User: The target is the bacterial growth inhibitor PemK.

Target sequence: MRRGDIVTVVIQGDYGKPRPALVIQSDLFSDHPSITILPITSDRRDGAPLFRLDVEPDAENGLRLPCQIMVDKAQTVRGEKIGDRIGRLTDDQMVAVNQALALWVGLG

Starting binder: SQAAKIKAALEYQQKLQAIRRELEAQADQLTPEEAKRLVLEKAAPAVDEYARKIGRPVARNNVYLMINLQQLQEKIARKNQ

Predicted starting complex, target first:
């Protein structure tokens, strides 16, 4: 599991349903028992371009619908909450994620 | 106002994305060191404008993080190998 992978995750409050999520934890910490992720939702929301990033489905990312990465909802979950790897973002797509994260956490 | 500061952040992000796209289009004509110099040179006005609009100082080298300069430099190096 590596930064930029899209995985399934069970997040508390989702009634046990696996949801797609983007791994943002540094590969330096890949042996850590917890994983930091950004949830991905098909419930798209307009008017939040700084912290909701649009992602169109493709064969590489494994998504089935147009989705948004929720930069404002970063979560750290235990590794046993992570299910299958369903795809990954390209390095170029991760540039946009990195910019949004920097702004969100006050590094921008 | 807070809305004005959010608008300034959007404009800043968009200007940095455009600068990065411009440099990616020139990757075959650049070294990694030249890319670092050009990023700072082209983005300095955007940083200054952003800092002014949000009412606090922003270090100009913040653009290295915001534009993901290391990834851009690695991309340039691979294309020139």
């Amino acid at each position: 599991m590596r930064r930029g992978d899209i995985v399934t995750v069970v997040i508390q409050g989702d009634y046990g349903k696996p949801r797609p999520a983007l791994v943002i934890q540094s590969d330096l910490f890949s042996d850590h028992p917890s994983i930091t992720i950004l949830p991905i939702t098909s419930d798209r929301r307009d008017g939040a371009p700084l912290f909701r990033l649009d992602v169109e489905p493709d064969a590489e990312n494994g998504l089935r619908l147009p989705c948004q990465i929720m930069v404002d909802k970063a979560q750290t979950v235990r590794g046993e909450k992570i299910g299958d790897r369903i795809g990954r973002l390209t390095d170029d797509q991760m540039v946009a994620v990195n910019q949004a994260l920097a702004l969100w956490v006050g590094l921008g | 106002s807070q809305a004005a500061k959010i608008k300034a952040a959007l404009e800043y992000q968009q200007k940095l994305q455009a600068i990065r796209r411009e440099l990616e289009a020139q990757a075959d004509q650049l070294t990694p060191e030249e890319a670092k110099r050009l990023v700072l040179e082209k983005a300095a006005p955007a940083v200054d404008e952003y800092a002014r609009k949000i009412g606090r100082p922003v270090a100009r080298n913040n653009v290295y993080l915001m534009i993901n300069l290391q990834q851009l430099q690695e991309k340039i190096a691979r294309k020139n190998q």

Reply: Every structure and effect here comes from computational prediction, and none has been confirmed by experiment.

User: What do I6R and L10M, in the binder's first helix, do?

Reply: Predicted affinity rises, and this variant becomes the reference. I6 only grazes the target's loop residue L50, whereas R6 rests against it, perhaps using the long hydrocarbon stem of arginine. M10 covers the target's P49 and L50 as L10 does. The two changes come together, so neither can take the credit.

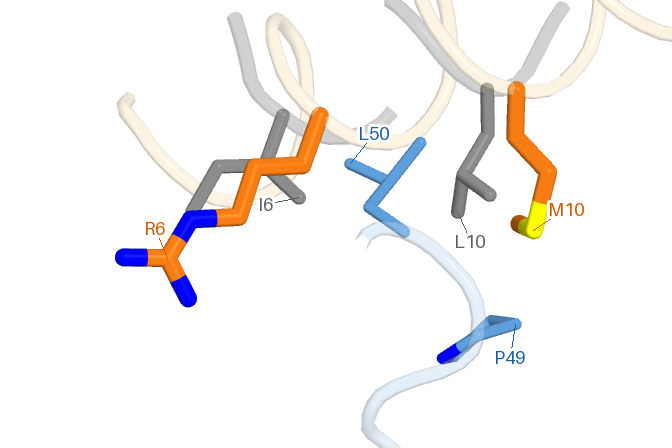
I6R and L10M beside the target's P49 and L50, with old side chains gray, new ones orange and target residues blue. In every panel, a dashed line is a polar contact in that particular model; the text counts only contacts that most of the models share.

User: And Q17N, further along that helix?

Reply: Predicted affinity is higher, so N17 is carried forward. Both amides hydrogen-bond to the target's helical Q99, while the binder's M66 loses some packing on that residue. The shorter side chain may suit the spacing better, but the contacts show no clear reason for the gain.

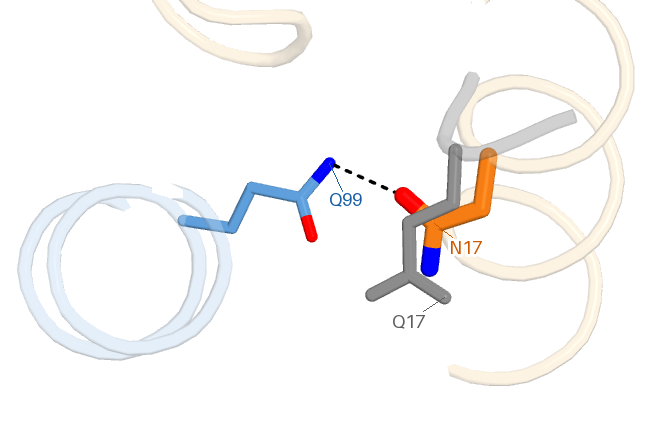
Q17N with the target's Q99.

User: What about A3E, V63L, L65I and Q70E together?

Reply: They raise predicted affinity, and all four join the reference. Binder positions 3, 63 and 70 make no lasting target contact before or after. In the third helix, I65 sits more loosely than L65 against the target's A102 and L107. Elsewhere, the binder's A9 gains contact with the target's L103, and its N62 meets L107 and hydrogen-bonds to the G108 backbone. The benefit may therefore be indirect.

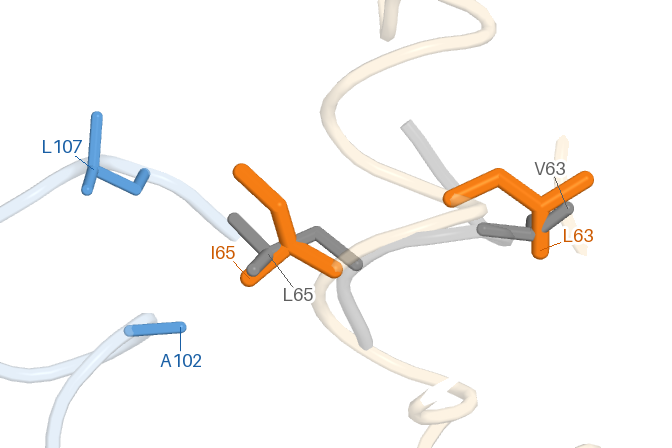
L65I and V63L with the target's A102 and L107.

User: How do M10I and M66Y fare?

Reply: Predicted affinity falls sharply, and the reference stays. In it, M10 covers the target's P49 and L50, while third-helix M66 lies against Q99, L103 and G108 and hydrogen-bonds to Q99 through the backbone. A branched isoleucine or bulky tyrosine may not fit where flexible methionine does, but the variant has no reliable bound structure to check.

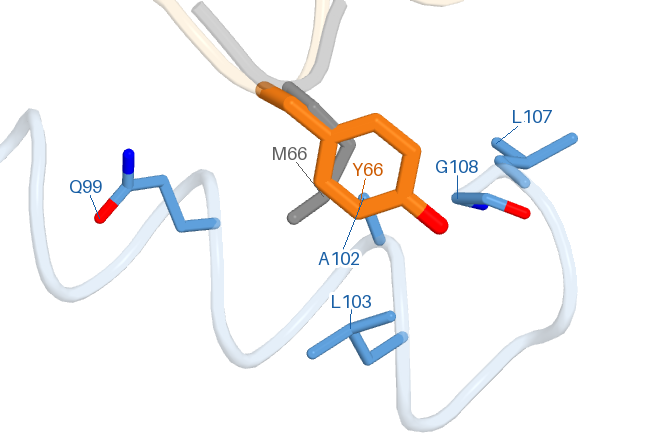
M66Y laid onto the earlier design's pose, with the target's Q99, A102, L103, L107 and G108.

User: What happens with R20H and Q71R?

Reply: Predicted affinity is much lower, so neither is kept. In the first helix, R20 leans on the target's V95, which H20 no longer reaches. In the fourth, Q71 touches V95 and hydrogen-bonds to the target's D92, whereas R71 just brushes D91 and V95. Either loss could matter.

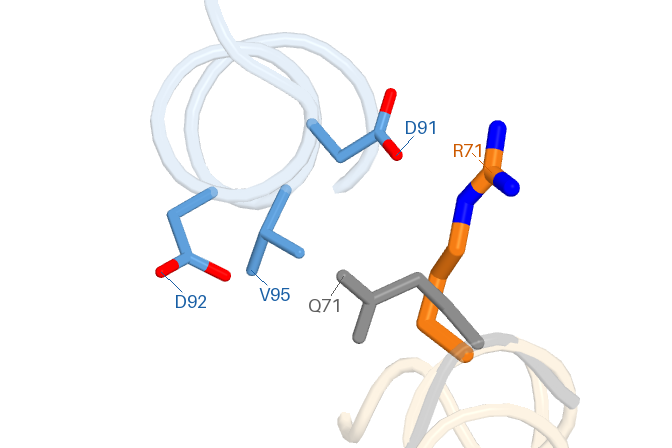
Q71R with the target's D91, D92 and V95.

User: And R56K, in a binder loop?

Reply: This lowers predicted affinity and is dropped. R56 hydrogen-bonds to the backbone of the target's G108, while K56 finds no stable partner. The binder's A9 and Q71 also lose packing on the target's L103 and V95, respectively. Both side chains are positive, so arginine's reach and hydrogen-bonding shape probably make the difference.

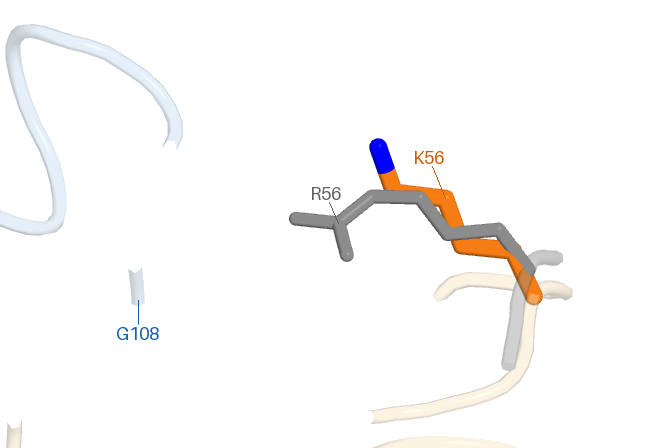
R56K with the target's G108.

User: What do Q13I and E24L do in the first helix?

Reply: With these, predicted affinity rises, giving a new reference. I13, like Q13, lightly touches the target's L50, Q99 and L103, though no longer A100. E24 sits near the target's D92, both negatively charged, while L24 is neutral and makes no persistent contact. Relieving that repulsion is a plausible explanation, though isoleucine may also suit the nearby leucines.

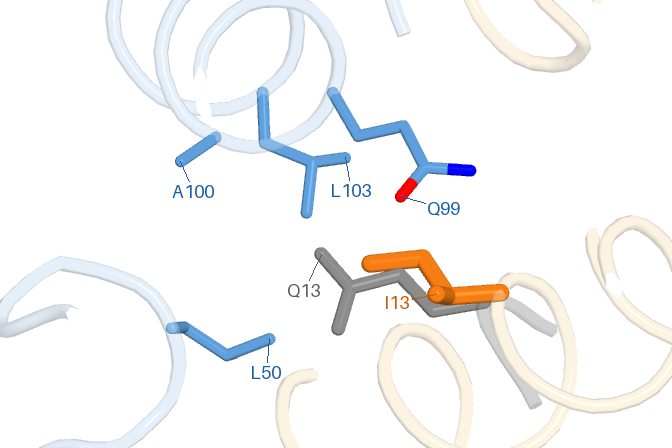
Q13I with the target's L50, Q99, A100 and L103.

User: How about A9F with M10E?

Reply: The result is a steep fall in predicted affinity, and the reference stands. F9 extends the first helix's contact from the target's L50 to L103 and G108, but E10 keeps only L50 and loses P49. Other contacts reshuffle, with the binder's N62 leaving L107, M66 trading L103 for A102, and N68 losing its hydrogen bond to the V95 backbone. The ring may crowd its neighbors, or the charge may sit poorly on a nonpolar patch.

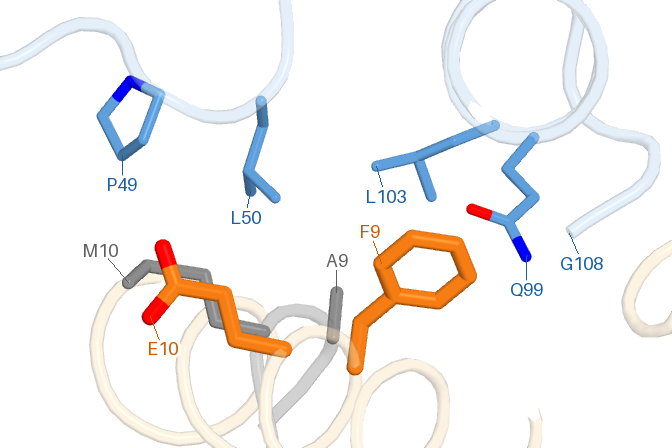
A9F and M10E with the target's P49, L50, Q99, L103 and G108.

User: What about I65L and K75L?

Reply: Predicted affinity is lower, so both are discarded. L65 sits more firmly on the target's L107 than I65 does. However, replacing fourth-helix K75 removes its salt bridge to the target's D92, and the binder's Q71 loses its hydrogen bond there too. Leaving that acid without these partners probably outweighs the extra packing.

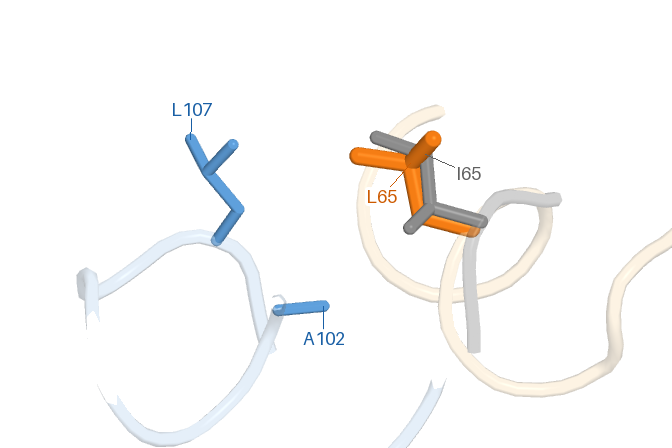
I65L with the target's A102 and L107.

User: And N17F, R20V, M66Y and Q71R combined?

Reply: Predicted affinity falls a long way, and none is kept. The binder's N17 and Q71 normally hydrogen-bond to the target's Q99 and D92, R20 contacts V95, and M66 lies against Q99, L103 and G108. All these positions change at once, and the variant's placement is too uncertain to single out a cause.

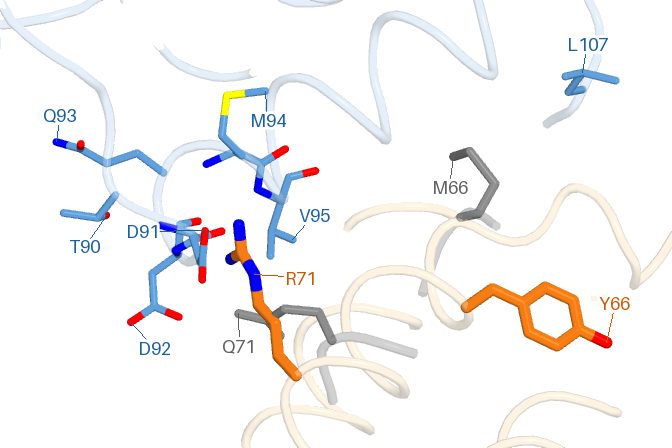
M66Y and Q71R laid onto the earlier design's pose, with the target's T90 through V95 and L107.

User: What does M10L do alongside Q71R?

Reply: The pair leaves predicted affinity far lower, and the reference holds. L10 covers the target's P49 and L50 just as M10 does. R71 gives up the hydrogen bond to D92 and only skims D91 and V95. The contacts point toward position 71, without clearing position 10.

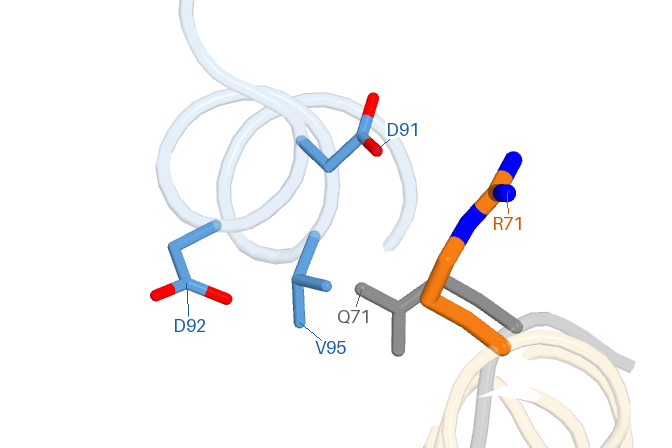
Q71R with the target's D91, D92 and V95.

User: How do I13Y and R20H fare?

Reply: Predicted affinity falls heavily, so they are set aside. I13 lightly touches the target's L50, Q99 and L103, where tyrosine may be too large, and histidine may again miss the V95 contact that R20 makes. Both ideas are tentative, because no dependable complex emerges.

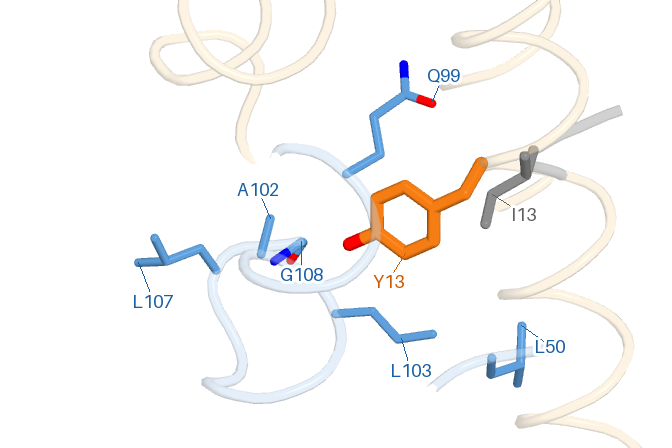
I13Y with the target's L50, Q99, A102, L103, L107 and G108.

User: And M66L with Q71M?

Reply: Predicted affinity is far below that of the reference, which remains. L66 retains methionine's contacts with the target's Q99, L103 and G108. M71 lies against D91 and V95 but cannot replace glutamine's hydrogen bond to D92, and the binder's A9 comes off the target's L50. The missing bond is a plausible contributor.

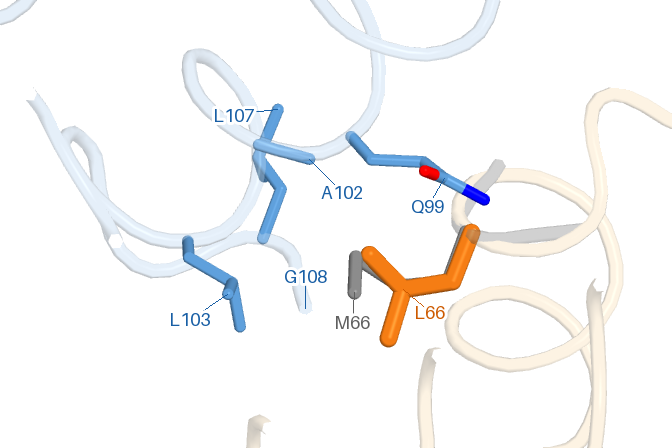
M66L with the target's Q99, A102, L103, L107 and G108.

User: What does Q71R do alone?

Reply: Even alone, it makes predicted affinity fall sharply, and Q71 stays. The binder's R71 and K75 both gain salt bridges to the target's D91. Yet R71 gives up the D92 hydrogen bond and V95 packing, and approaches the target's positively charged R3. The new salt bridges apparently cannot compensate. This change could account for much of the loss in the earlier variants carrying it.

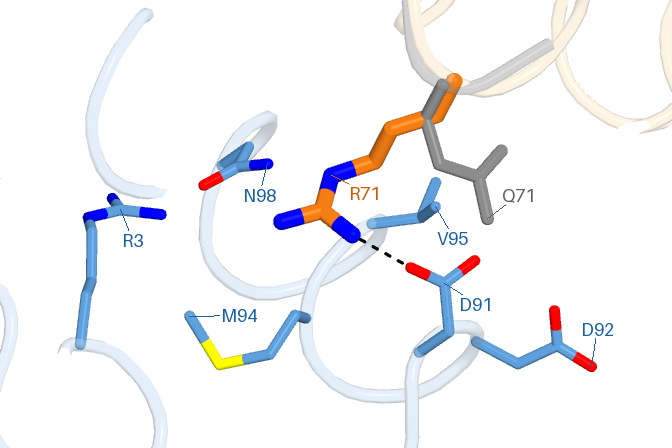
Q71R with the target's R3, D91, D92, M94, V95 and N98.

User: What about R6K and M66L?

Reply: Predicted affinity is much lower, and neither is adopted. K6 still rests on the target's L50, and L66 keeps the packing and backbone hydrogen bond of M66, so the contacts do not explain the loss. Every variant so far that replaces M66 does badly, hinting that its shape matters, but each carries other changes.

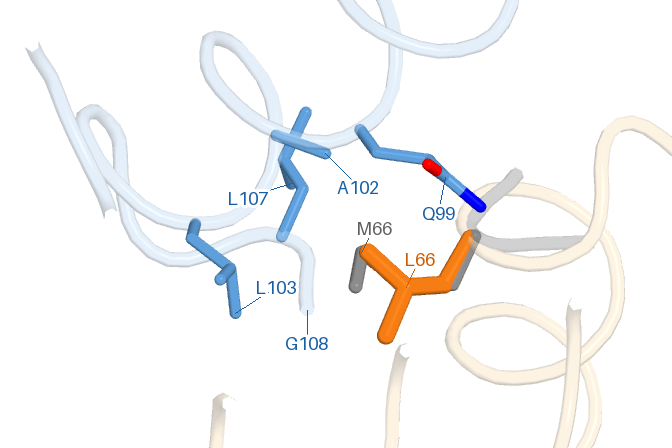
M66L with the target's Q99, A102, L103, L107 and G108.

User: And M10L with N17Q, restoring two starting residues?

Reply: Predicted affinity falls markedly, leaving the reference in place. L10 still covers the target's P49 and L50, and Q17 still hydrogen-bonds to Q99, but the binder's N62 loses its bond to the G108 backbone. Small shape differences may shift how the binder sits, which would agree with the earlier gain from Q17N alone.

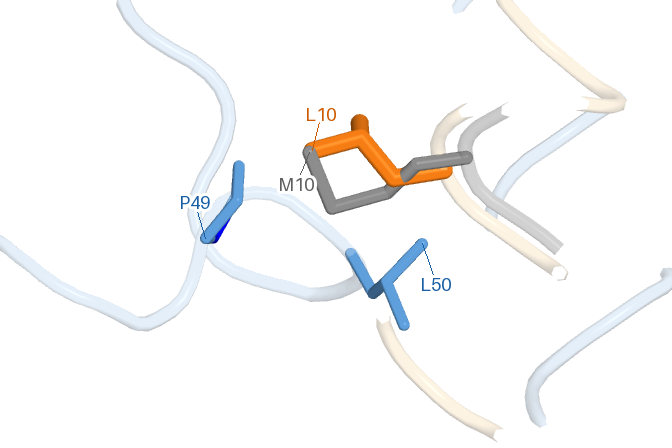
M10L with the target's P49 and L50.

User: What do Y50R, R56K, M66G and K75Y do?

Reply: They bring a large fall in predicted affinity and are not kept. In the reference, the binder's second-helix Y50 grazes the target's L103 and G108, and R56 grazes G108. Glycine removes the M66 side chain and may loosen its helix, while tyrosine cannot form K75's salt bridge to D92. With no trustworthy bound structure, these effects cannot be separated.

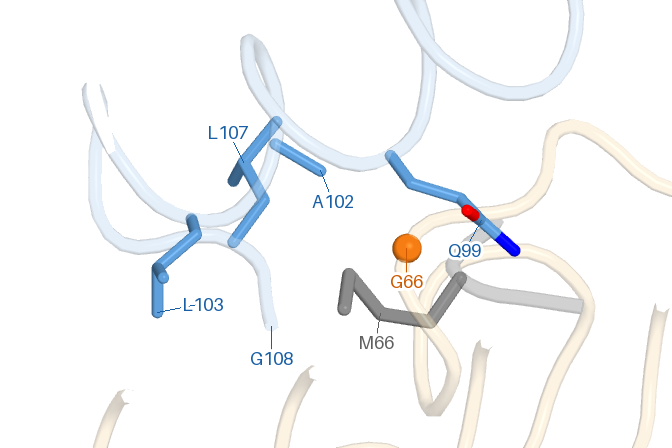
M66G with the target's Q99, A102, L103, L107 and G108.

User: Which design is best overall?

Reply: It is the reference carrying A3E, I6R, L10M, Q13I, Q17N, E24L, V63L, L65I and Q70E. Its predicted affinity is far higher than the start's, and its interface is modelled with confidence.

Final binder: SQEAKRKAAMEYIQKLNAIRRELLAQADQLTPEEAKRLVLEKAAPAVDEYARKIGRPVARNNLYIMINLEQLQEKIARKNQ

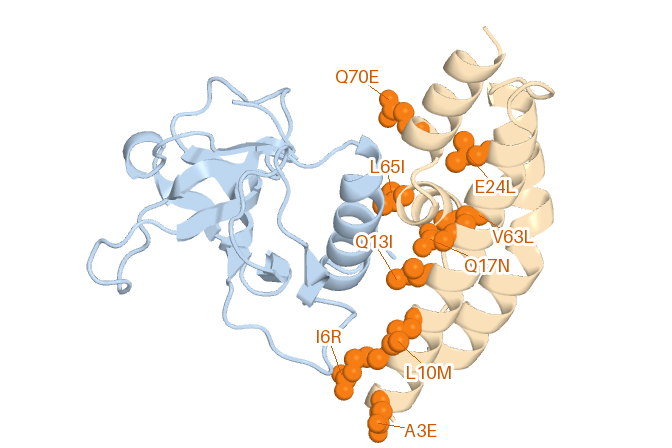
The whole final complex, with the target pale blue, the binder pale orange and side chains that differ from the start as orange spheres.

User: What does this target want from a binder?

Reply: The predictions favor nonpolar packing with well-placed polar partners. The target's P49 and L50 loop is covered by the binder's long R6, small A9 and flexible M10. Around the target's L103, L107 and G108, the favored arrangement has M66 packing and N62 bonding to the backbone, with arginine preferred over lysine at binder position 56.

Along the target's helix, Q99 favors the short amide N17, V95 is met by R20, and the binder's loop residue N68 hydrogen-bonds to N98 and the V95 backbone. The target's D92 pairs with the neutral amide Q71 and positive K75.

The clearest thing to avoid is arginine at binder position 71. Evidence from combined changes also argues against an acid at 24, aromatics at 9, 13 or 20, losing the charge at 75, and replacing either M10 or M66.